The target was a DUF488 domain-containing protein.

Target sequence: MGTIYTAGYGSISIDLFFSLLKRQKIKILIDIRSRPYSKSRPEYRKQALEKFAGKEGIEYRFLGDKLGGRPNDGAYYHSDGSVKYQLLRKSPAYKEGIAELVALAETSDLCIMCAESLPQRCHRGFLVSETLYRMGIETRHILHEGRLIEHGKLRHEFKAGQIDLL

Starting minibinder sequence: MDDEEDDDEQDEFDPELFKAVFAALYKRHGPRVALARMRRMLKRLPDDRRKLLEKAFKKLEKEVRKLDKRRRRRRRRR

Predicted structure:
């Protein structure tokens, strides 16, 4: 099985973001943003990102319709607008997205991505990587300084400070 | 009394998720790869979760073997 990485682009350039991916020899970039759009960062819009990835020899795939952190169905929201992540991870779409991710990872190193730089603040960490970890599948978070942290270590940090995040 | 946050995160065992993963592995890579991957995932789990998933996995394994027998019978009749 290949390695599943995660990364968020935050404020870094697309060139730096892809240099981090290429360092790990990632073959597939999985976009899990519910809305792969940015007014201020046009280089990270879905179509531009897909084109850039192709030039870098990295296949782009969009799974934000299944693994996105802000679903369209209002049933997944509390009255204050926050997402009911406990309910979201039970959805058929979410399970299908996880299944596709694992099947792709069987033969390829891949990276799931979102906009948030910190994995502990992004659904890529506390939702998607957490689901995989509980299934016996480790993930590695790529940090902007180039360091890797395994989700198992990061989730230990989640537990130490996480009452307010979930 | 902080059990509510831990209970919400820890104990949602979901065999339907493991079925979905197996089906996707089967479709993309065939039954041998799918079974081998599922066994490796089970091996990495705590004992209580592994035991629950072994029940669901044995059901899936049985279904796969039924499909293989039907496929082999059809090919033999030709």
């Amino acid at each position: 099985m290949g390695t599943i990485y995660t990364a968020g682009y935050g404020s870094i350039s697309i060139d730096l973001f892809f240099s981090l991916l290429k360092r790990q020899k990632i073959k597939i970039l999985i976009d899990i943003r519910s809305r792969p759009y940015s007014k201020s960062r046009p280089e990270y819009r879905k179509q531009a990102l897909e084109k850039f990835a192709g030039k870098e020899g990295i296949e782009y795939r969009f799974l934000g319709d299944k693994l996105g952190g802000r679903p369209n169905d209002g049933a997944y929201y509390h009255s204050d607008g926050s997402v009911k992540y406990q309910l979201l991870r039970k959805s058929p779409a979410y399970k299908e997205g996880i299944a596709e991710l694992v099947a792709l990872a069987e033969t390829s190193d891949l990276c799931i991505m979102c906009a948030e730089s910190l994995p502990q603040r992004c659904h890529r960490g506390f939702l998607v990587s957490e689901t995989l970890y509980r299934m016996g599948i480790e993930t590695r978070h790529i940090l902007h300084e180039g360091r890797l942290i395994e989700h198992g270590k990061l989730r230990h940090e989640f537990k130490a400070g996480q009452i307010d995040l979930l | 009394m902080d059990d509510e946050e831990d209970d919400d995160e820890q104990d949602e065992f979901d065999p339907e998720l493991f079925k979905a993963v197996f089906a996707a592995l089967y479709k993309r890579h065939g039954p041998r790869v799918a079974l081998a991957r599922m066994r490796r995932m089970l091996k990495r789990l705590p004992d209580d979760r592994r035991k629950l998933l072994e029940k669901a996995f044995k059901k899936l394994e049985k279904e796969v073997r039924k499909l293989d027998k039907r496929r082999r019978r059809r090919r033999r009749r030709r």

No experiment stands behind the structures or binding outcomes described here; all are predictions.

The first mutant changed the binder's Asp8 to Glu, Val21 to Tyr, Arg28 to Lys and Arg44 to Asn, and predicted binding deteriorated sharply. In the starting design, which remained the baseline, Val21 on the first helix sat against the target's Ala99, Val102 and Met135. The mutant could not be placed reliably on the target. Tyrosine may have been too bulky for that hydrophobic patch, although the other edits could share the blame.

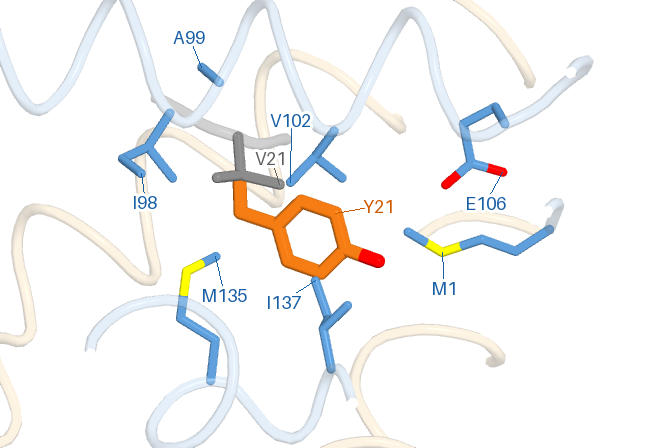
Val21 to Tyr near the target's Ala99, Val102 and Met135, with the old side chain gray, the new one orange and target residues blue. Dashes in these pictures mark polar contacts in a single prediction; the text counts only contacts that most of the models share.

Against the baseline, a mutant with Glu16 to Ile, Leu17 to Lys and Leu45 to Phe was predicted to bind far more weakly. Binder Leu17 had rested on the target's Lys95, Ile98 and Met135, and Leu45, in a binder loop, also met that methionine. No dependable complex emerged. Lysine plausibly brought an unwelcome charge to a greasy site with another lysine beside it.

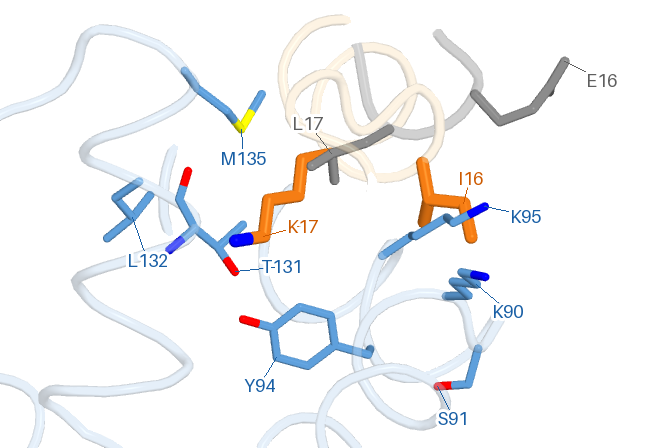
Leu17 to Lys and Glu16 to Ile, overlaid on the baseline pose near target Lys90, Lys95 and Met135.

With Asp8 to Trp, Leu17 to His and Leu45 to Ser, computed binding went down steeply. The histidine found a hydrogen bond to the backbone of target Arg89, but the binder shifted. Neither the histidine nor the serine kept the leucines' contact with target Met135, and binder Phe18 lost it too. New polar contacts apparently could not replace that hydrophobic packing.

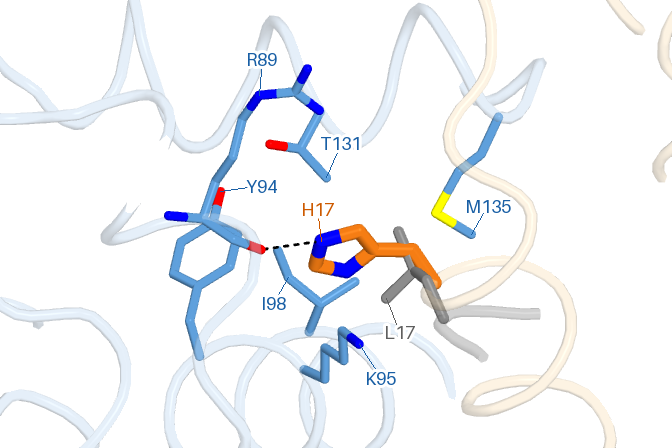
Leu17 to His among target Arg89, Tyr94, Lys95, Ile98 and Met135.

Changing Leu25 to Lys, Arg37 to Phe and Arg49 to Gln greatly weakened predicted binding. The salt bridge to target Glu106 passed from binder Arg37 to the new Lys25, while the phenylalanine leaned on target Ile137 and the glutamine made no lasting contact. The lysine also lay against target Val102 and Ala103, where shielding its charge from water may have cost more than the bridge returned.

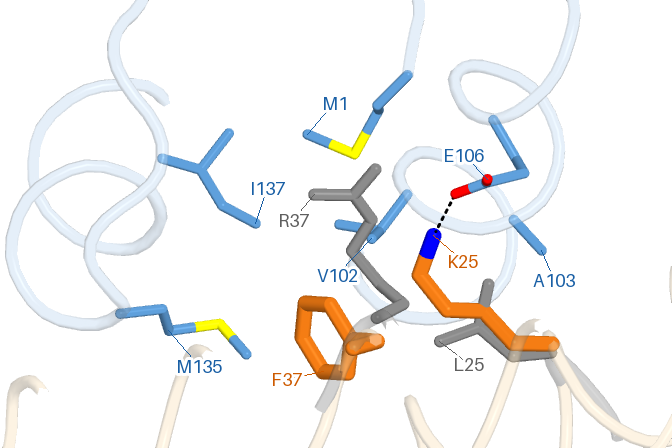
Leu25 to Lys and Arg37 to Phe beside target Val102, Ala103, Glu106 and Ile137.

After the edits Val21 to Ile, Arg44 to Lys and Lys55 to Pro, modelled binding remained comparable, and the baseline stood. Isoleucine kept the contacts with target Ala99 and Val102 but not Met135, which binder Phe13 now reached. The new lysine lay on target Gly136 as arginine had, and binder position 55 stayed out of the interface. Conservative swaps at the contact points seemed to be tolerated here.

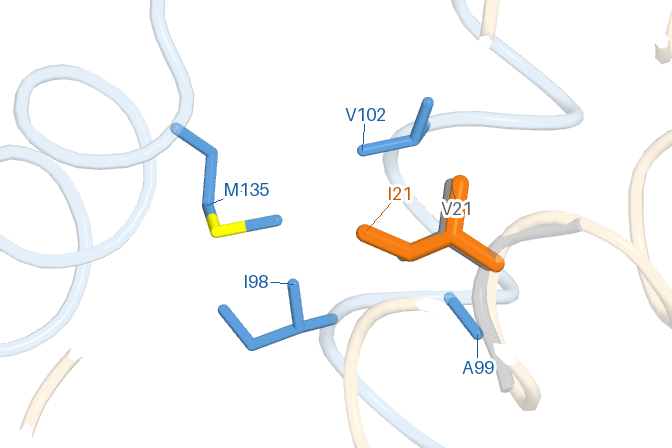
Val21 to Ile with target Ile98, Ala99, Val102 and Met135.

Next to the baseline, the mutant with Glu9 to Phe, Leu17 to Met, His29 to Glu and Arg44 to Lys was predicted to bind more weakly. Binder His29 had hydrogen-bonded to the backbone of target Ala103 and rested on Glu106 and Thr107. Glutamate only grazed Ala103, perhaps repelled by Glu106. The binder sat differently, with its Met17 still on target Met135 but off Ile98.

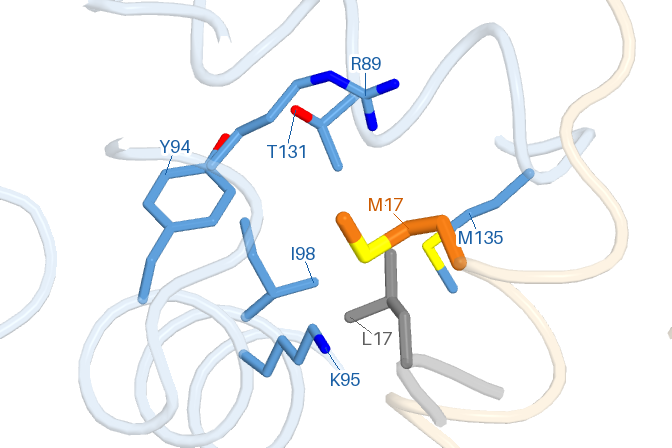
Leu17 to Met among target Arg89, Ile98, Thr131 and Met135.

With Glu12 to Lys, Ala20 to Ser and Ala24 to Val, expected binding fell a long way, and no trustworthy pose remained. Binder Glu12 had formed a salt bridge with target Lys90 beside Arg89, so reversing its charge probably introduced repulsion. Valine may also have crowded the spot where the binder's small Ala24 met target Ala99.

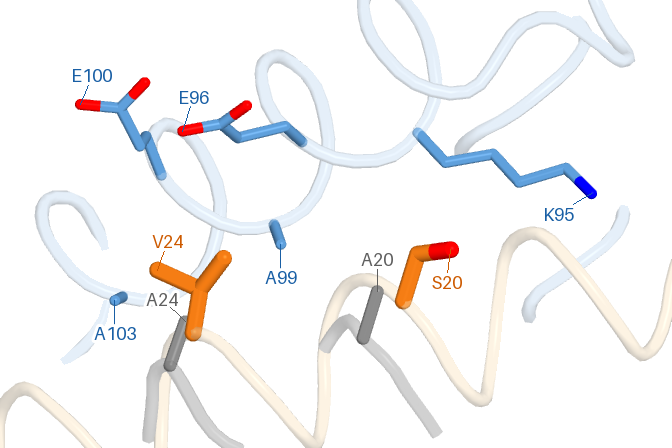
Ala24 to Val and Ala20 to Ser, overlaid on the baseline pose near target Lys95, Ala99 and Ala103.

The edits Phe13 to Asn, Leu45 to Met and Lys55 to Pro improved predicted binding. Binder Phe13 had lacked a steady partner, whereas asparagine lay against target Lys90 and hydrogen-bonded to target Lys95. The new methionine kept the loop on target Met135, though binder Phe18 lost that contact. Salt bridges also formed from binder Asp11 and Glu16 to target Arg89 and Lys95, respectively. A better polar match to this basic patch was a likely cause, but no edit was tested alone. All three entered the new baseline.

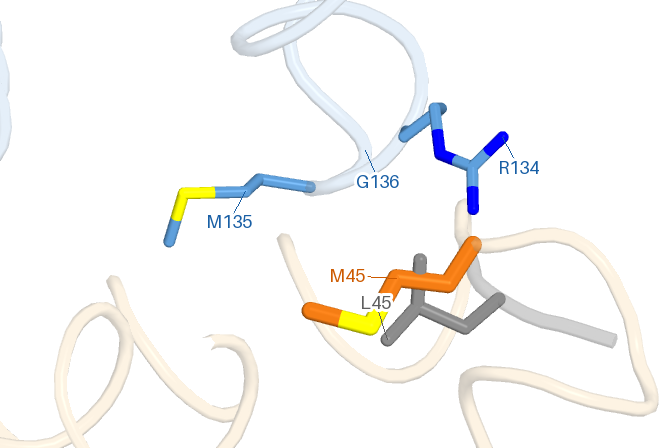
Leu45 to Met beside target Arg134, Met135 and Gly136.

Following Asp7 to Asn, Asn13 to His, Leu25 to Gln and Arg49 to Tyr, computed binding deteriorated markedly. Histidine lost the asparagine's hold on target Lys90 and Lys95, and glutamine traded leucine's packing on target Val102 and Ala103 for a hydrogen bond to Glu106. Tyrosine bonded to target Arg134, but the new bonds apparently did not cover the losses, which included two salt bridges.

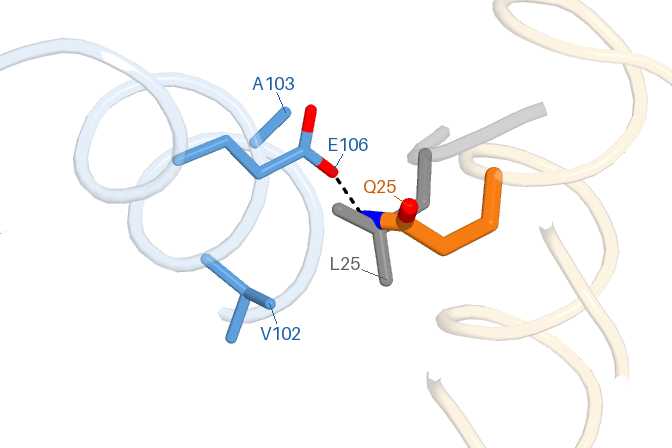
Leu25 to Gln with target Val102, Ala103 and Glu106.

Compared with the baseline, the mutant carrying Val21 to Ile, Arg37 to Thr, Asp47 to Pro and Arg49 to Val was predicted to bind more tightly. Binder Arg49 had held a positive charge near target Arg134. Valine packed against that arginine instead, and binder Asp14 gained a salt bridge to it. Threonine replaced the bridge to target Glu106 with a hydrogen bond, isoleucine kept the hydrophobic contacts, and proline stayed clear of the target. Relief of repulsion may have helped, though earlier mutants lacking Arg49 had fared poorly. All four edits joined the baseline.

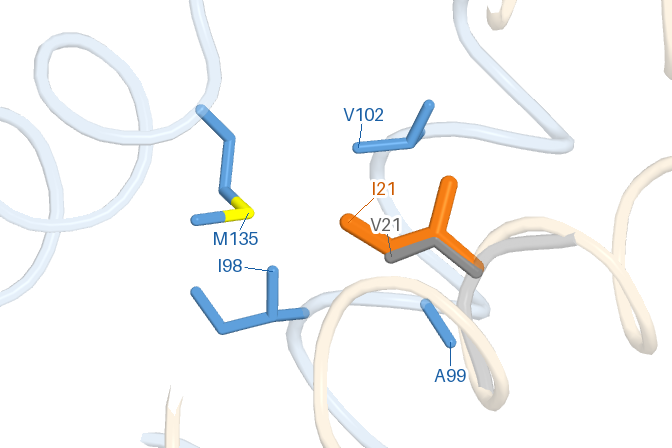
Val21 to Ile against target Ile98, Ala99, Val102 and Met135.

With Asp6 to Thr, Asp7 to Lys, Asp68 to Asn and Arg75 to Asp, modelled binding stayed about level, and the baseline was kept. Binder Asp6 had merely brushed target Lys90, and none of the new residues had a lasting partner, which probably explained why their charges mattered so little.

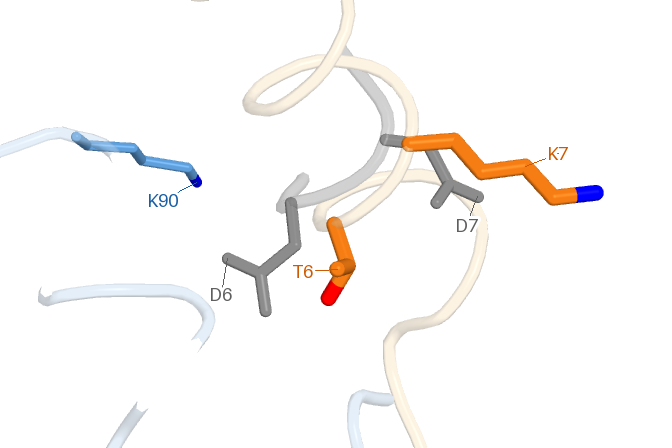
Asp6 to Thr and Asp7 to Lys near target Lys90.

Changing Glu9 to Lys, Leu17 to Phe, Phe18 to Pro and Val33 to Gly severely weakened predicted binding and left the pose uncertain. In the baseline, binder Glu9 paired with target Lys90, and binder Val33 rested on target Glu106. Besides the reversed charge and the extra bulk at position 17, proline and glycine could each have destabilized a binder helix.

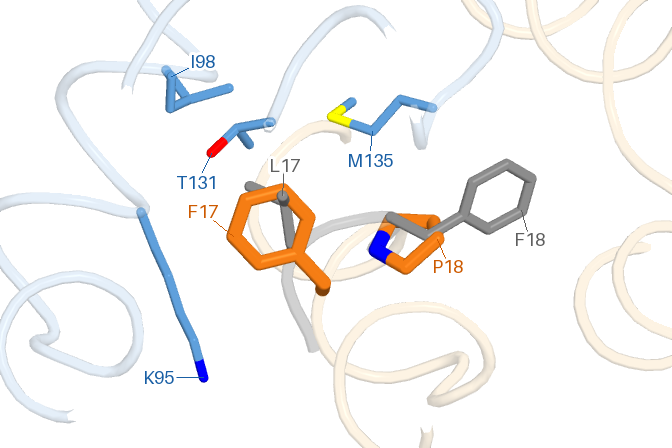
Leu17 to Phe and Phe18 to Pro near target Lys95, Ile98 and Met135.

After Leu17 to Tyr, Phe18 to Tyr, Ile21 to Lys and Arg40 to Ile, expected binding worsened greatly, with no convincing complex. Binder Leu17 and Ile21 had together covered target Ile98, Ala99, Val102 and Met135. A large polar ring and a charge were probably poor partners for that nonpolar surface.

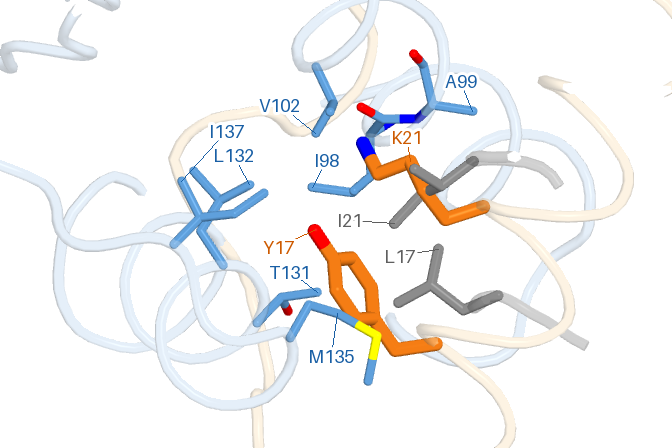
Ile21 to Lys and Leu17 to Tyr, overlaid on the baseline pose near target Ile98, Val102 and Met135.

Relative to the baseline, the mutant with Glu9 to Asp, Phe18 to Tyr, Ala20 to Val and Arg44 to Lys was computed to bind much more weakly. Tyrosine and lysine reached target Met135, and valine met target Glu96 and Ala99, but the binder shifted. The shorter aspartate missed target Lys90, binder Asn13 lost its contacts, and binder Asp14 switched its salt bridge from target Arg134 to Lys95. Added bulk may have displaced the polar network.

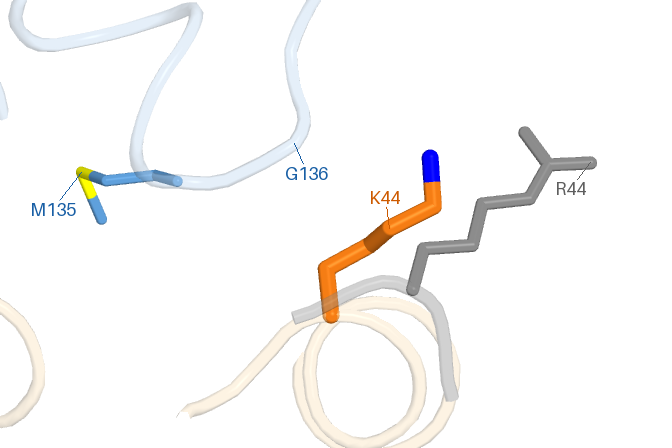
Arg44 to Lys beside target Met135 and Gly136, with the baseline binder overlaid on the mutant's pose.

With Gln10 to Ser, Asn13 to Glu, Leu25 to Trp and Arg28 to Trp, predicted binding dropped steeply, and the binder found no reliable seat. Its Gln10 and Asn13 had hydrogen-bonded to target Gln86 and Lys95, respectively. Its Leu25 and Arg28 had both lain on target Ala103, where two tryptophans may not have fitted.

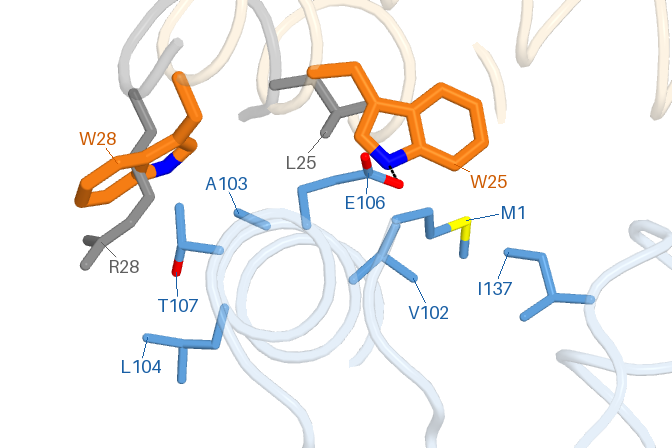
Leu25 to Trp and Arg28 to Trp near target Val102, Ala103 and Glu106.

The edits Leu17 to Met, Ile21 to Ala, Met41 to Glu and Met45 to Gln drastically weakened modelled binding, leaving no credible pose. All four original side chains had touched target Met135, and binder Met41 also met target Ile137. Shrinking one and making two polar likely dismantled the hydrophobic enclosure around the target's methionine.

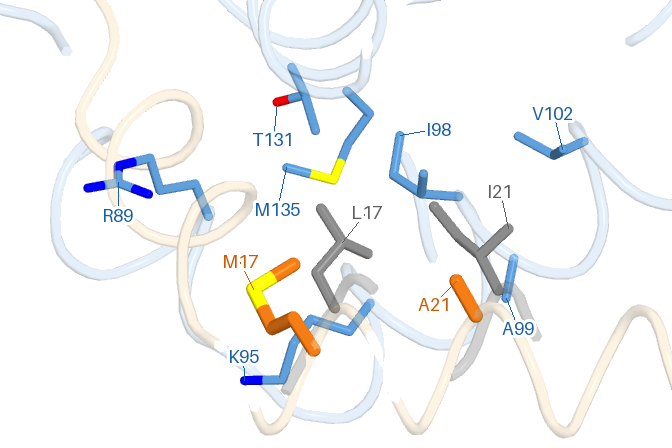
Leu17 to Met and Ile21 to Ala, overlaid on the baseline pose near target Ile98, Val102 and Met135.

After Phe18 to Arg, Ile21 to Val, Ala24 to Lys and Arg28 to Gln, computed binding deteriorated. Valine kept isoleucine's partners, lysine gained salt bridges to target Glu96 and Glu100, and glutamine removed a positive charge near target Arg61. These contacts did not explain the decline, though binder Asn13 losing target Lys90 and Lys95, and binder Asp14 losing its bridge to target Arg134, may have contributed.

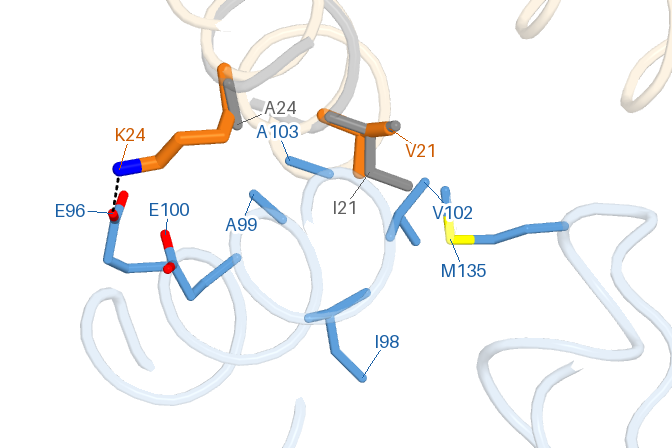
Ile21 to Val and Ala24 to Lys with target Glu96, Ala99, Glu100 and Val102.

Set against the baseline, the mutant with Asp14 to Pro, Leu17 to Ala and Ala24 to Ser was predicted to bind far more weakly, and its placement was unclear. Proline could not keep aspartate's salt bridge to target Arg134, and alanine was probably too short to fill leucine's place against target Ile98 and Met135.

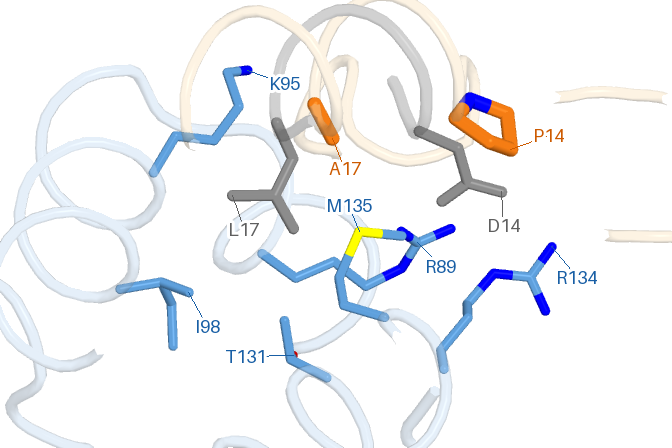
Leu17 to Ala and Asp14 to Pro, overlaid on the baseline pose near target Ile98, Arg134 and Met135.

The best design was the tenth mutant, which differed from the start by Phe13 to Asn, Val21 to Ile, Arg37 to Thr, Leu45 to Met, Asp47 to Pro, Arg49 to Val and Lys55 to Pro. It was predicted to bind far better than the starting design, with a confidently modelled interface.

Final sequence: MDDEEDDDEQDENDPELFKAIFAALYKRHGPRVALATMRRMLKRMPPDVRKLLEPAFKKLEKEVRKLDKRRRRRRRRR

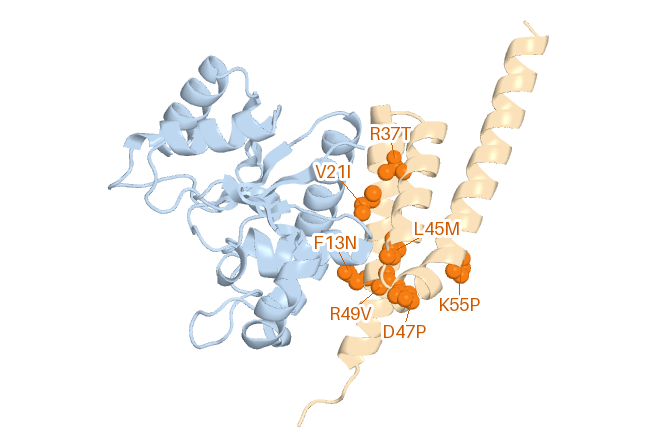
The whole final complex, with the target pale blue, the binder pale orange and the side chains that differ from the start as orange spheres.

The predictions favored a binder that surrounded target Met135 and the neighboring Ile98, Ala99 and Val102 with medium-sized hydrophobic side chains: leucine at binder positions 17 and 25, isoleucine or valine at 21, methionine at 41, and methionine or leucine at 45. Around that core, they favored binder Glu9, Asn13, Asp14 and Glu16 facing the target's basic Lys90, Lys95 and Arg134, with an uncharged valine at 49. Binder His29 and Thr37 supplied hydrogen bonds at target Ala103 and Glu106, and positions 20 and 24 stayed small.

Because edits always came in groups, the case against any single one remained an inference. Still, every mutant that replaced binder Leu17 or Leu25 lost predicted binding. The predictions also argued against charges or large rings in the core, lysines facing the target's basic patch, and helix breakers at binder positions 18 and 33.